Target, small ribosomal subunit protein uS2 from Fervidobacterium nodosum: MPVVTMKQLLEAGVHFGHRTQRWNPKMKPYIYGARKGIYIIDLQKTVKLIDEAYDFVRDVASKGGTILFVGTKKQAQQVVKNEAERCGGFYVNNRWLGGLLTNFQTIQSRIQRLIELEEMEANGELDKLPKKEQSKLRKTLEKLRKNLGGLKNMRGLPDVIFVVDPRKEKIAVEEANYLGIPIVAMVDTNCDPDPIDYVIPSNDDAIRAIALIASKIADAYLEGREGVPYSSEEAAAQPEEKIEEIEINIPEGIGEEEI

Starting design, an 87-residue minibinder: GYTEEELIKLAKSIAEEIADTKFDIQFTIADYDKAKLDRDEDPDAEEKMREAAEELAELLQELIALIIRYIKVLILIIRKIRERRQQ

Co-folded model of the target and the binder:
Amino acid sequence: MPVVTMKQLLEAGVHFGHRTQRWNPKMKPYIYGARKGIYIIDLQKTVKLIDEAYDFVRDVASKGGTILFVGTKKQAQQVVKNEAERCGGFYVNNRWLGGLLTNFQTIQSRIQRLIELEEMEANGELDKLPKKEQSKLRKTLEKLRKNLGGLKNMRGLPDVIFVVDPRKEKIAVEEANYLGIPIVAMVDTNCDPDPIDYVIPSNDDAIRAIALIASKIADAYLEGREGVPYSSEEAAAQPEEKIEEIEINIPEGIGEEEI
Amino acid sequence: GYTEEELIKLAKSIAEEIADTKFDIQFTIADYDKAKLDRDEDPDAEEKMREAAEELAELLQELIALIIRYIKVLILIIRKIRERRQQ
């Protein structure tokens, strides 16, 4: 039973790769052809490889493992955060700091600093400081929150990472490989697939493509954590009118429903 | 005027500021590198690179000042320990 359909992948634009001049030749096995100077990704392989990645992430979660979602490109930032929060995983969506995995002990101390500064803000202690010092600590807090906020409560190294665009996230991929942490990644035609353990051949620039694939990885993690697979039969038994009731509550301001 | 205990607390506070400043330096370098990678796609990339470079210079000067203060405080702690042991 496929995790995603060919139609879903086509509608999300998963098959559109990069310009033919910018390809990585190692992606040849995943390329269907070229059209108007752009490589087209072979979605029959993407369907099968998503199933394999899904099964792996579910298995990691079933054993109590943790997942880290990594995506710092603009199109991925919100999706990565939303899906990590939805499934109980962790995320890095602003900047990958060198040593985040390979020097995790230092990162843990910076997470503790974030927690300390958040407590000082909540208790009003920041407001009592001299103006120059208060401004400096608030800037530090902002940077820690933005870069390490998705790692709060991550007590050890992740057991799998999910990466959007391994070329942009080269340092994260190198660190995970060094530590032997499995990598599931959306790999476009301009990326090197060799360092990736679970390649998902996919467009990595379209928000809809990123959202679709990230949501399926998060679903796999949720399924493994709950120990109960979702099935289409169980989904069909749910009242469908609840979805329409939510939509009915929203339909004011028609010209602005581009959400 | 400072006691040995007050100097140790001050040294710990300066060490935290050093760690914060080093962390800010790492993020500023990452911001510069991202803007450089996005140069062809982001019309603001050159301005972001200049701003990151200016912030980096300020952070490096701040780091140097903090290290100098830290060393001075450590020297004072050593003097307090030496004075205590000689009496």

The site considered here spans helices and loops of the target. The helices supply Arg110, Arg113 and a stretch from Lys136 to Leu148, while the loops supply Thr72, Arg95 to Gly98, and Arg167 to Glu169. All structures and outcomes below are predictions from a structural model, unverified by measurement.

## Candidate 1

The predicted affinity of the Asp20Thr + Asp31Asn + Glu55Asp variant came out behind that of the starting design. The swaps removed two negative charges from the binder's first helix and shortened an acidic side chain on its second. Neither design could be placed reliably on the target, so no contact explained the loss.

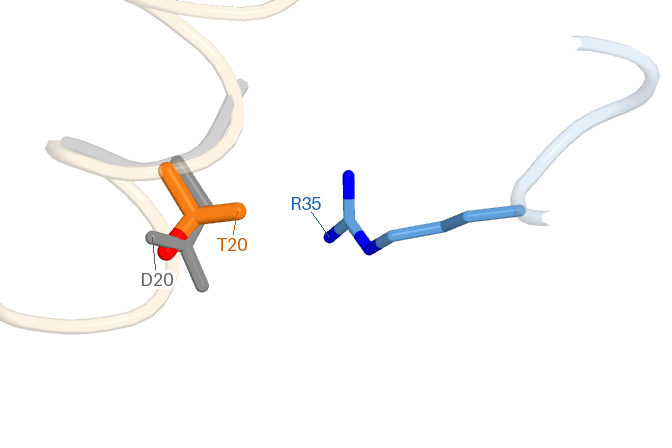
Asp20Thr with target Arg35, showing the old side chain in gray, the new one in orange and the target in blue. Throughout, dashed lines are the polar contacts of just the one model drawn; the discussion ignores those that don't recur across predictions.

## Candidate 2

With Ala19Met + Asp24Tyr + Glu62Leu, the binder was predicted to hold more loosely than the starting design, still the best design so far. Methionine and tyrosine added bulk to the first helix, and leucine replaced an acid on the second. The extra hydrophobic surface brought no well-defined binding position.

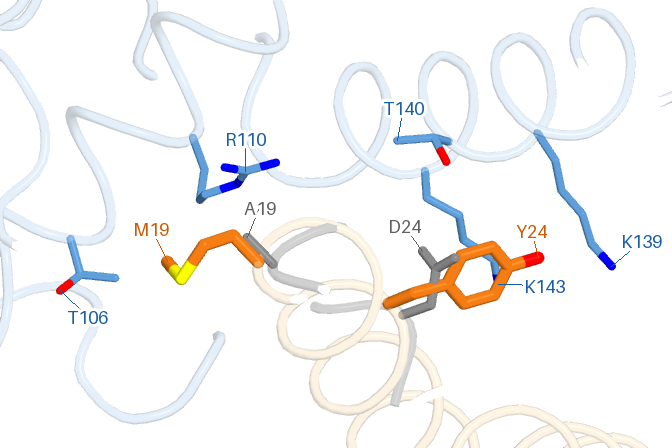
Asp24Tyr and Ala19Met with target Thr106, Arg110, Lys139, Thr140 and Lys143.

## Candidate 3

The binder was next modified by Asp20Glu + Phe23Met + Glu62Gln, and its computed affinity fell. These fairly conservative swaps lengthened one acid, traded a ring for a flexible chain and neutralized another acid. The docking remained uncertain, and their effects could not be separated.

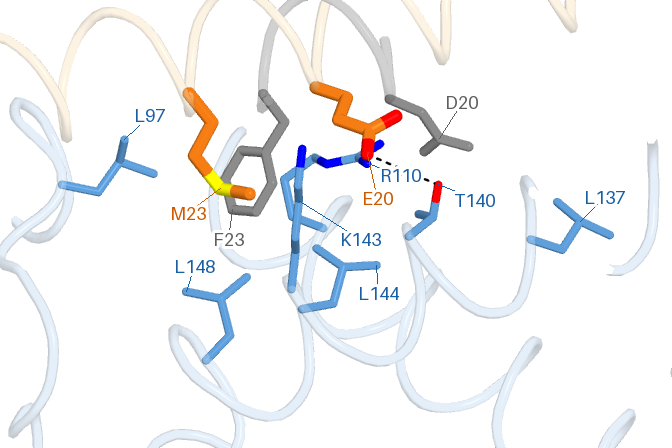
Asp20Glu and Phe23Met with target Leu97, Arg110, Thr140, Lys143 and Leu144.

## Candidate 4

Relative to the starting design, Leu37Phe made a roughly equivalent binder in the model. It put an aromatic ring in place of a branched side chain on the first helix, but no dependable interface emerged. The swap was not kept.

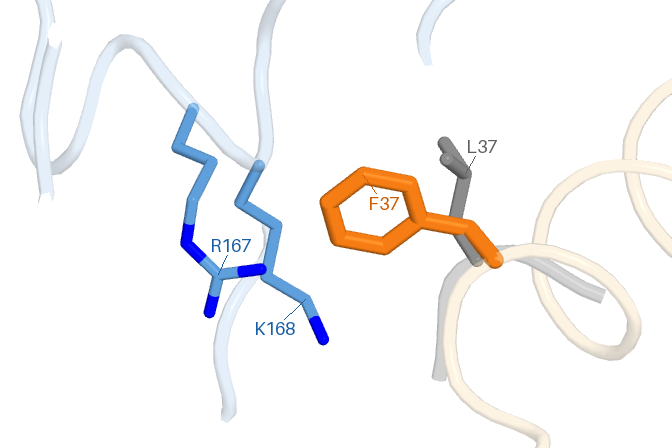
Leu37Phe with target Arg167 and Lys168.

## Candidate 5

The Phe23Ile + Ala65Pro variant was predicted to bind less tightly than the starting design. Isoleucine is smaller than phenylalanine, and proline lacks the backbone NH that a helix uses for hydrogen bonding. Strain in the binder's second helix was therefore one possible cause, though no reliable complex was available to check.

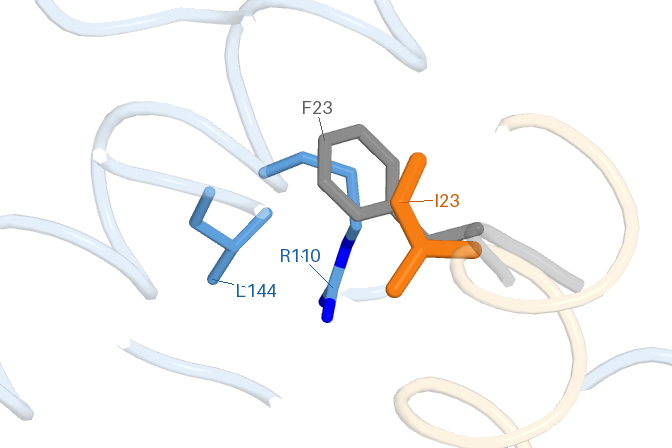
Phe23Ile with target Arg110 and Leu144.

## Candidate 6

Set against the starting design, Gln26Phe + Glu62Lys came out behind in modelled affinity. The first helix lost a hydrogen-bonding amide, and a charge on the second was reversed. An added lysine may be unwelcome near so many basic target residues, but the binder's position was too uncertain to say.

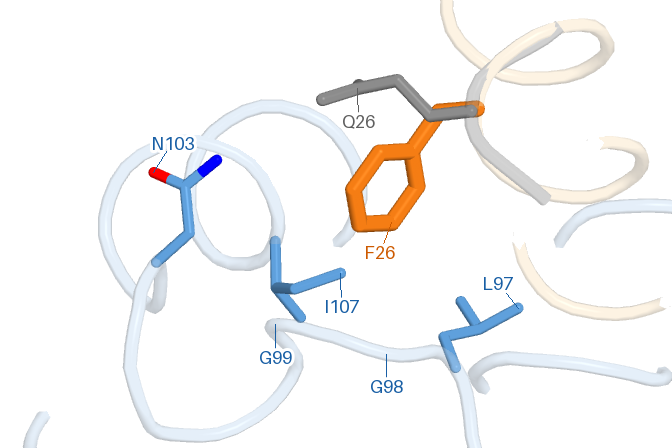
Gln26Phe with target Leu97, Gly98, Gly99, Asn103 and Ile107.

## Candidate 7

For Asp20Tyr, the prediction was a looser hold than that of the starting design. A small acid on the first helix became a large, neutral ring, again without a trustworthy placement. Because this swap came alone, the loss could be assigned to binder position 20.

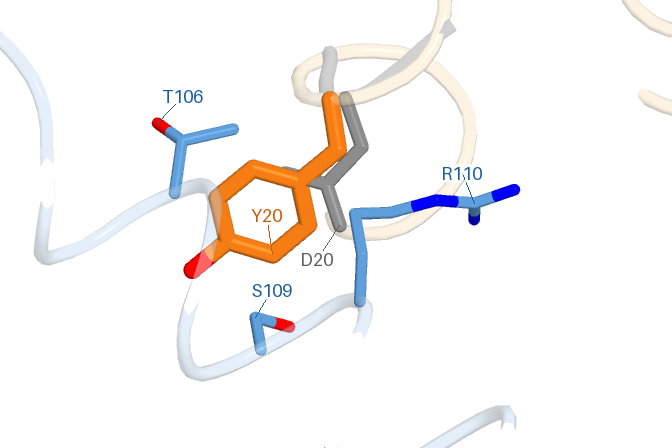
Asp20Tyr with target Thr106, Ser109 and Arg110.

## Candidate 8

When Glu16Asp + Asp20Leu + Gln26Phe were introduced, the expected affinity dropped below that of the starting design. Together they shortened an acid and made two polar positions on the first helix hydrophobic. The model again found no settled arrangement from which to read a cause.

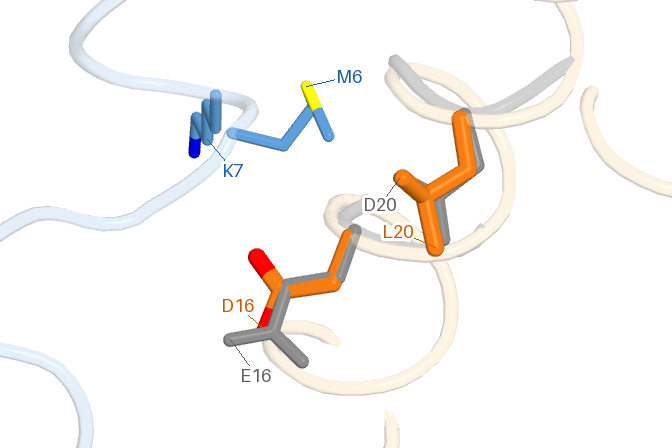
Asp20Leu and Glu16Asp with target Met6 and Lys7.

## Candidate 9

Asp20Ala made a poorer predicted binder than the starting design, with its placement still unresolved. Alanine is small and favors helices, so crowding was an unlikely cause. Every candidate that replaced binder Asp20 had now fallen behind, including the one with glutamate among its swaps. This suggested that aspartate's charge, and perhaps its short reach, mattered.

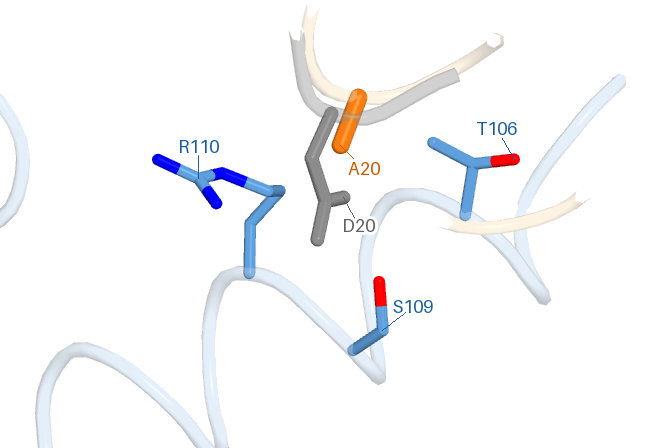
Asp20Ala with target Thr106, Ser109 and Arg110.

## Candidate 10

The complex with the Phe27Leu variant was predicted to be far tighter than that with the starting design. For the first time, the binder took up a well-defined position. Leu27, on its first helix, nestled against target Leu97, Lys143 and Asn147.

Leucine is hydrophobic but less bulky than phenylalanine, so the ring had plausibly kept the helix from seating. Even a charged residue such as lysine offers a hydrocarbon stem to rest against. This became the best design so far.

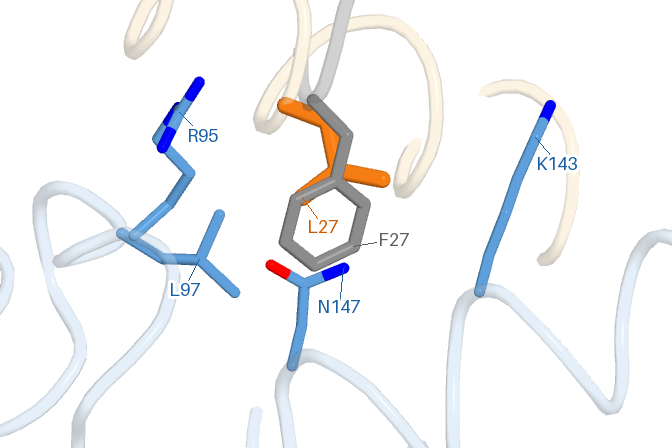
Phe27Leu with target Arg95, Leu97, Lys143 and Asn147.

## Candidate 11

The predicted affinity of Ser13Arg + Lys34Tyr came out ahead of the Phe27Leu design. Binder Lys34 had sat near target Lys168, placing like charges together. Tyr34 instead lay against target Thr72, Arg95, Lys168 and Glu169, and hydrogen-bonded to Thr72, Glu169 and the backbone of Trp96. Tyrosine suits such a spot because it combines a broad ring with a polar tip.

Binder Ser13 had made no lasting contact, and Arg13 only grazed target Glu133. The backbone of binder Leu27 also gained a hydrogen bond to target Arg95. The contacts pointed to Tyr34 as the likelier contributor, but it was not tested alone. Both swaps were carried forward.

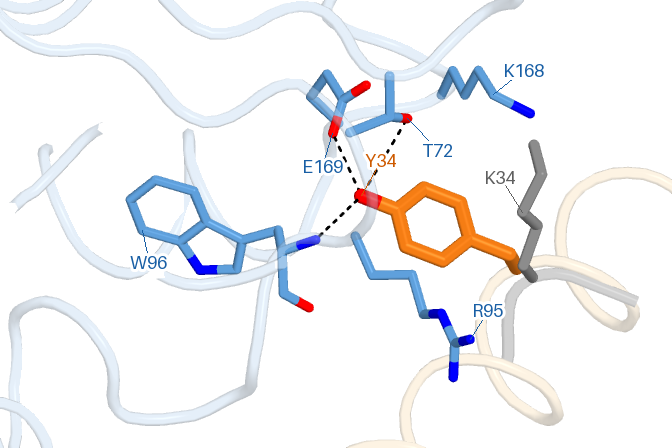
Lys34Tyr with target Thr72, Arg95, Trp96, Lys168 and Glu169.

## Candidate 12

With Phe23Ala + Asp31Asn, the modelled hold was far looser than that of the best design so far, and the binder lost its defined position. Binder Phe23 had pressed against target Leu97, Arg110, Lys143, Leu144 and Leu148, a space alanine is too small to fill. Binder Asp31 had formed a salt bridge with target Arg95, which neutral asparagine cannot reproduce. Either change could have driven the decline, and neither was kept.

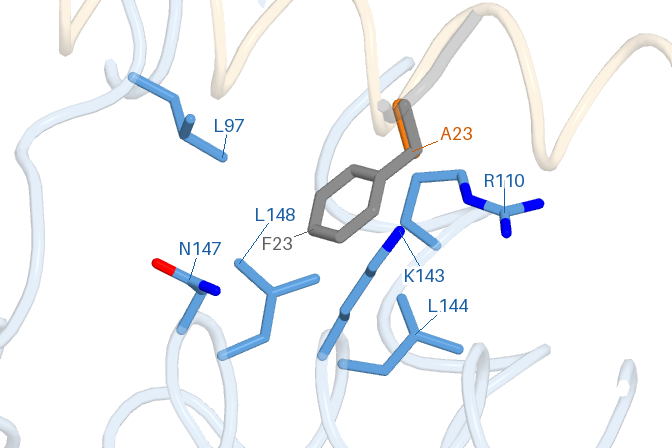
Phe23Ala with target Leu97, Arg110, Lys143, Leu144, Asn147 and Leu148.

## Candidate 13

Glu16Ile + Asp24Ser + Leu37Phe were added to the best design so far, and the computed affinity rose. Binder Glu16 had formed a salt bridge with target Arg113, which Ile16 merely brushed. Ser24 replaced Asp24's salt bridge to target Lys143 with a hydrogen bond. Leu37 had rested on target Lys168, whereas the larger Phe37 reached Arg167 as well.

The binder also shifted. Its Gln26 gained a hydrogen bond to the backbone of target Gly98, and its second-helix Glu55 and Glu62 formed salt bridges with target Lys143 and Lys136, respectively. In exchange, Leu27 lost its backbone hydrogen bond, Asp31 no longer packed against target Arg95, and Asp33 left target Ile171.

The gain may have come from this overall reseating. Leu37Phe had made little difference in the starting design, and its share here was unknown. All three swaps were kept.

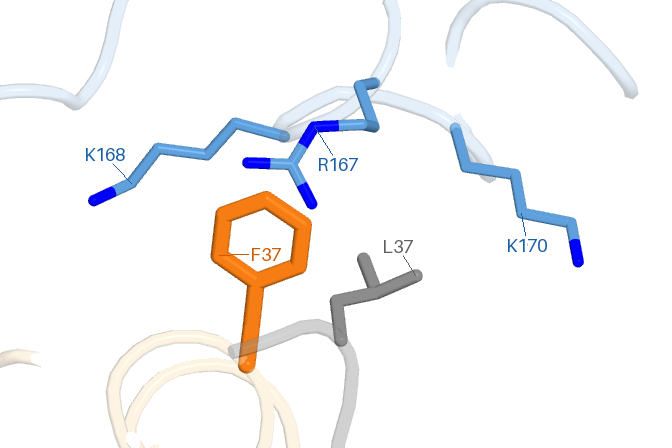
Leu37Phe with target Arg167, Lys168 and Lys170.

## Candidate 14

Relative to that new best design, Phe23His + Tyr34Phe + Phe37Trp made a much poorer predicted binder, which could no longer be docked reliably. Histidine brought polarity to a position that had faced target leucines. Phenylalanine lacked the hydroxyl of binder Tyr34, which had hydrogen-bonded to target Glu169 and the Trp96 backbone. Tryptophan added bulk where Phe37 had met target Arg167 and Lys168. Each was a plausible cost, even though all three positions stayed aromatic.

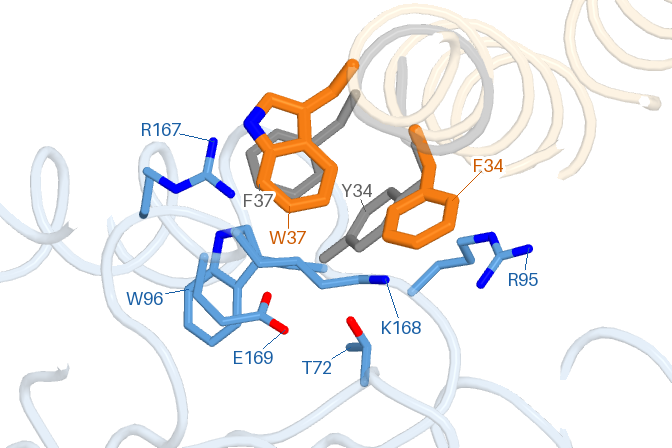
Phe37Trp and Tyr34Phe with target Thr72, Arg95, Trp96, Arg167, Lys168 and Glu169.

## Candidate 15

The Leu27Gln + Phe37Leu variant was predicted to bind less tightly than the best design so far. Binder Gln27 stayed against target Lys143 and Asn147 and gained a hydrogen bond to Asn147, but lost leucine's contacts with Arg95 and Leu97. Leu37 kept target Lys168 but no longer reached Arg167. The new hydrogen bond apparently did not repay the packing lost across the two positions.

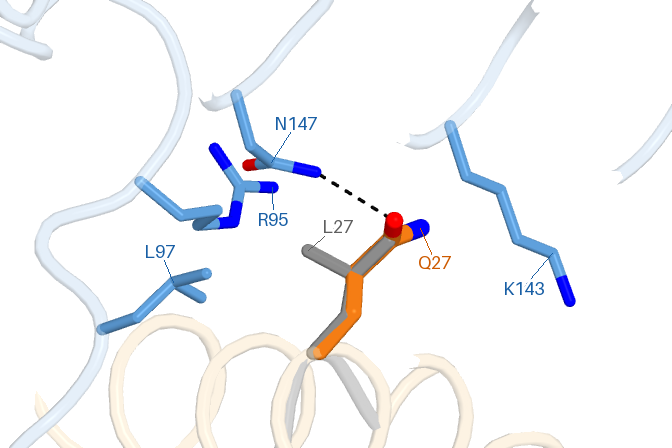
Leu27Gln with target Arg95, Leu97, Lys143 and Asn147.

## What the target wants

The overall best was candidate 13, carrying Ser13Arg + Glu16Ile + Asp24Ser + Phe27Leu + Lys34Tyr + Leu37Phe. It had a well-defined modelled interface and was predicted to bind far more tightly than the start.

Final design: GYTEEELIKLAKRIAIEIADTKFSIQLTIADYDYAKFDRDEDPDAEEKMREAAEELAELLQELIALIIRYIKVLILIIRKIRERRQQ

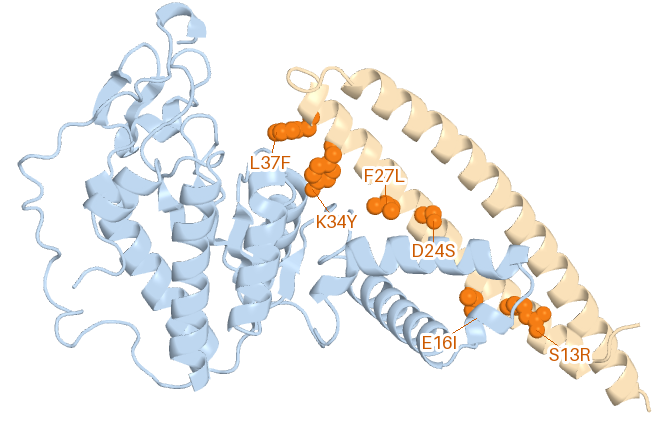
The whole final complex, with the target in pale blue, the binder in pale orange and side chains that differ from the start as orange spheres.

The predictions favored a first helix with a closely fitted hydrophobic core: Phe23 against target Leu97, Leu144 and Leu148, and Leu27 beside it, the only swap shown to give a large gain alone. Further along, they favored tyrosine at binder position 34, for both packing and hydrogen bonds, and phenylalanine at 37, across target Arg167 and Lys168.

Around this core, the model favored acids facing the target's basic residues. Binder Asp20 paired with target Arg110 and Arg113, Asp31 with Arg95, Asp38 with Lys168, Glu55 with Lys143 and Glu62 with Lys136. Binder Ser24 and Gln26 added neutral hydrogen bonds, and Ala30 rested on target Arg95. Not every salt bridge was essential, since those from binder positions 16 and 24 were given up in an improved candidate.

The predictions argued most directly against phenylalanine at binder position 27 and against replacing Asp20. More tentatively, because the swaps came in groups, they disfavored a small or polar residue at 23, a polar one at 27, and a positive charge or a ring without its hydroxyl at 34.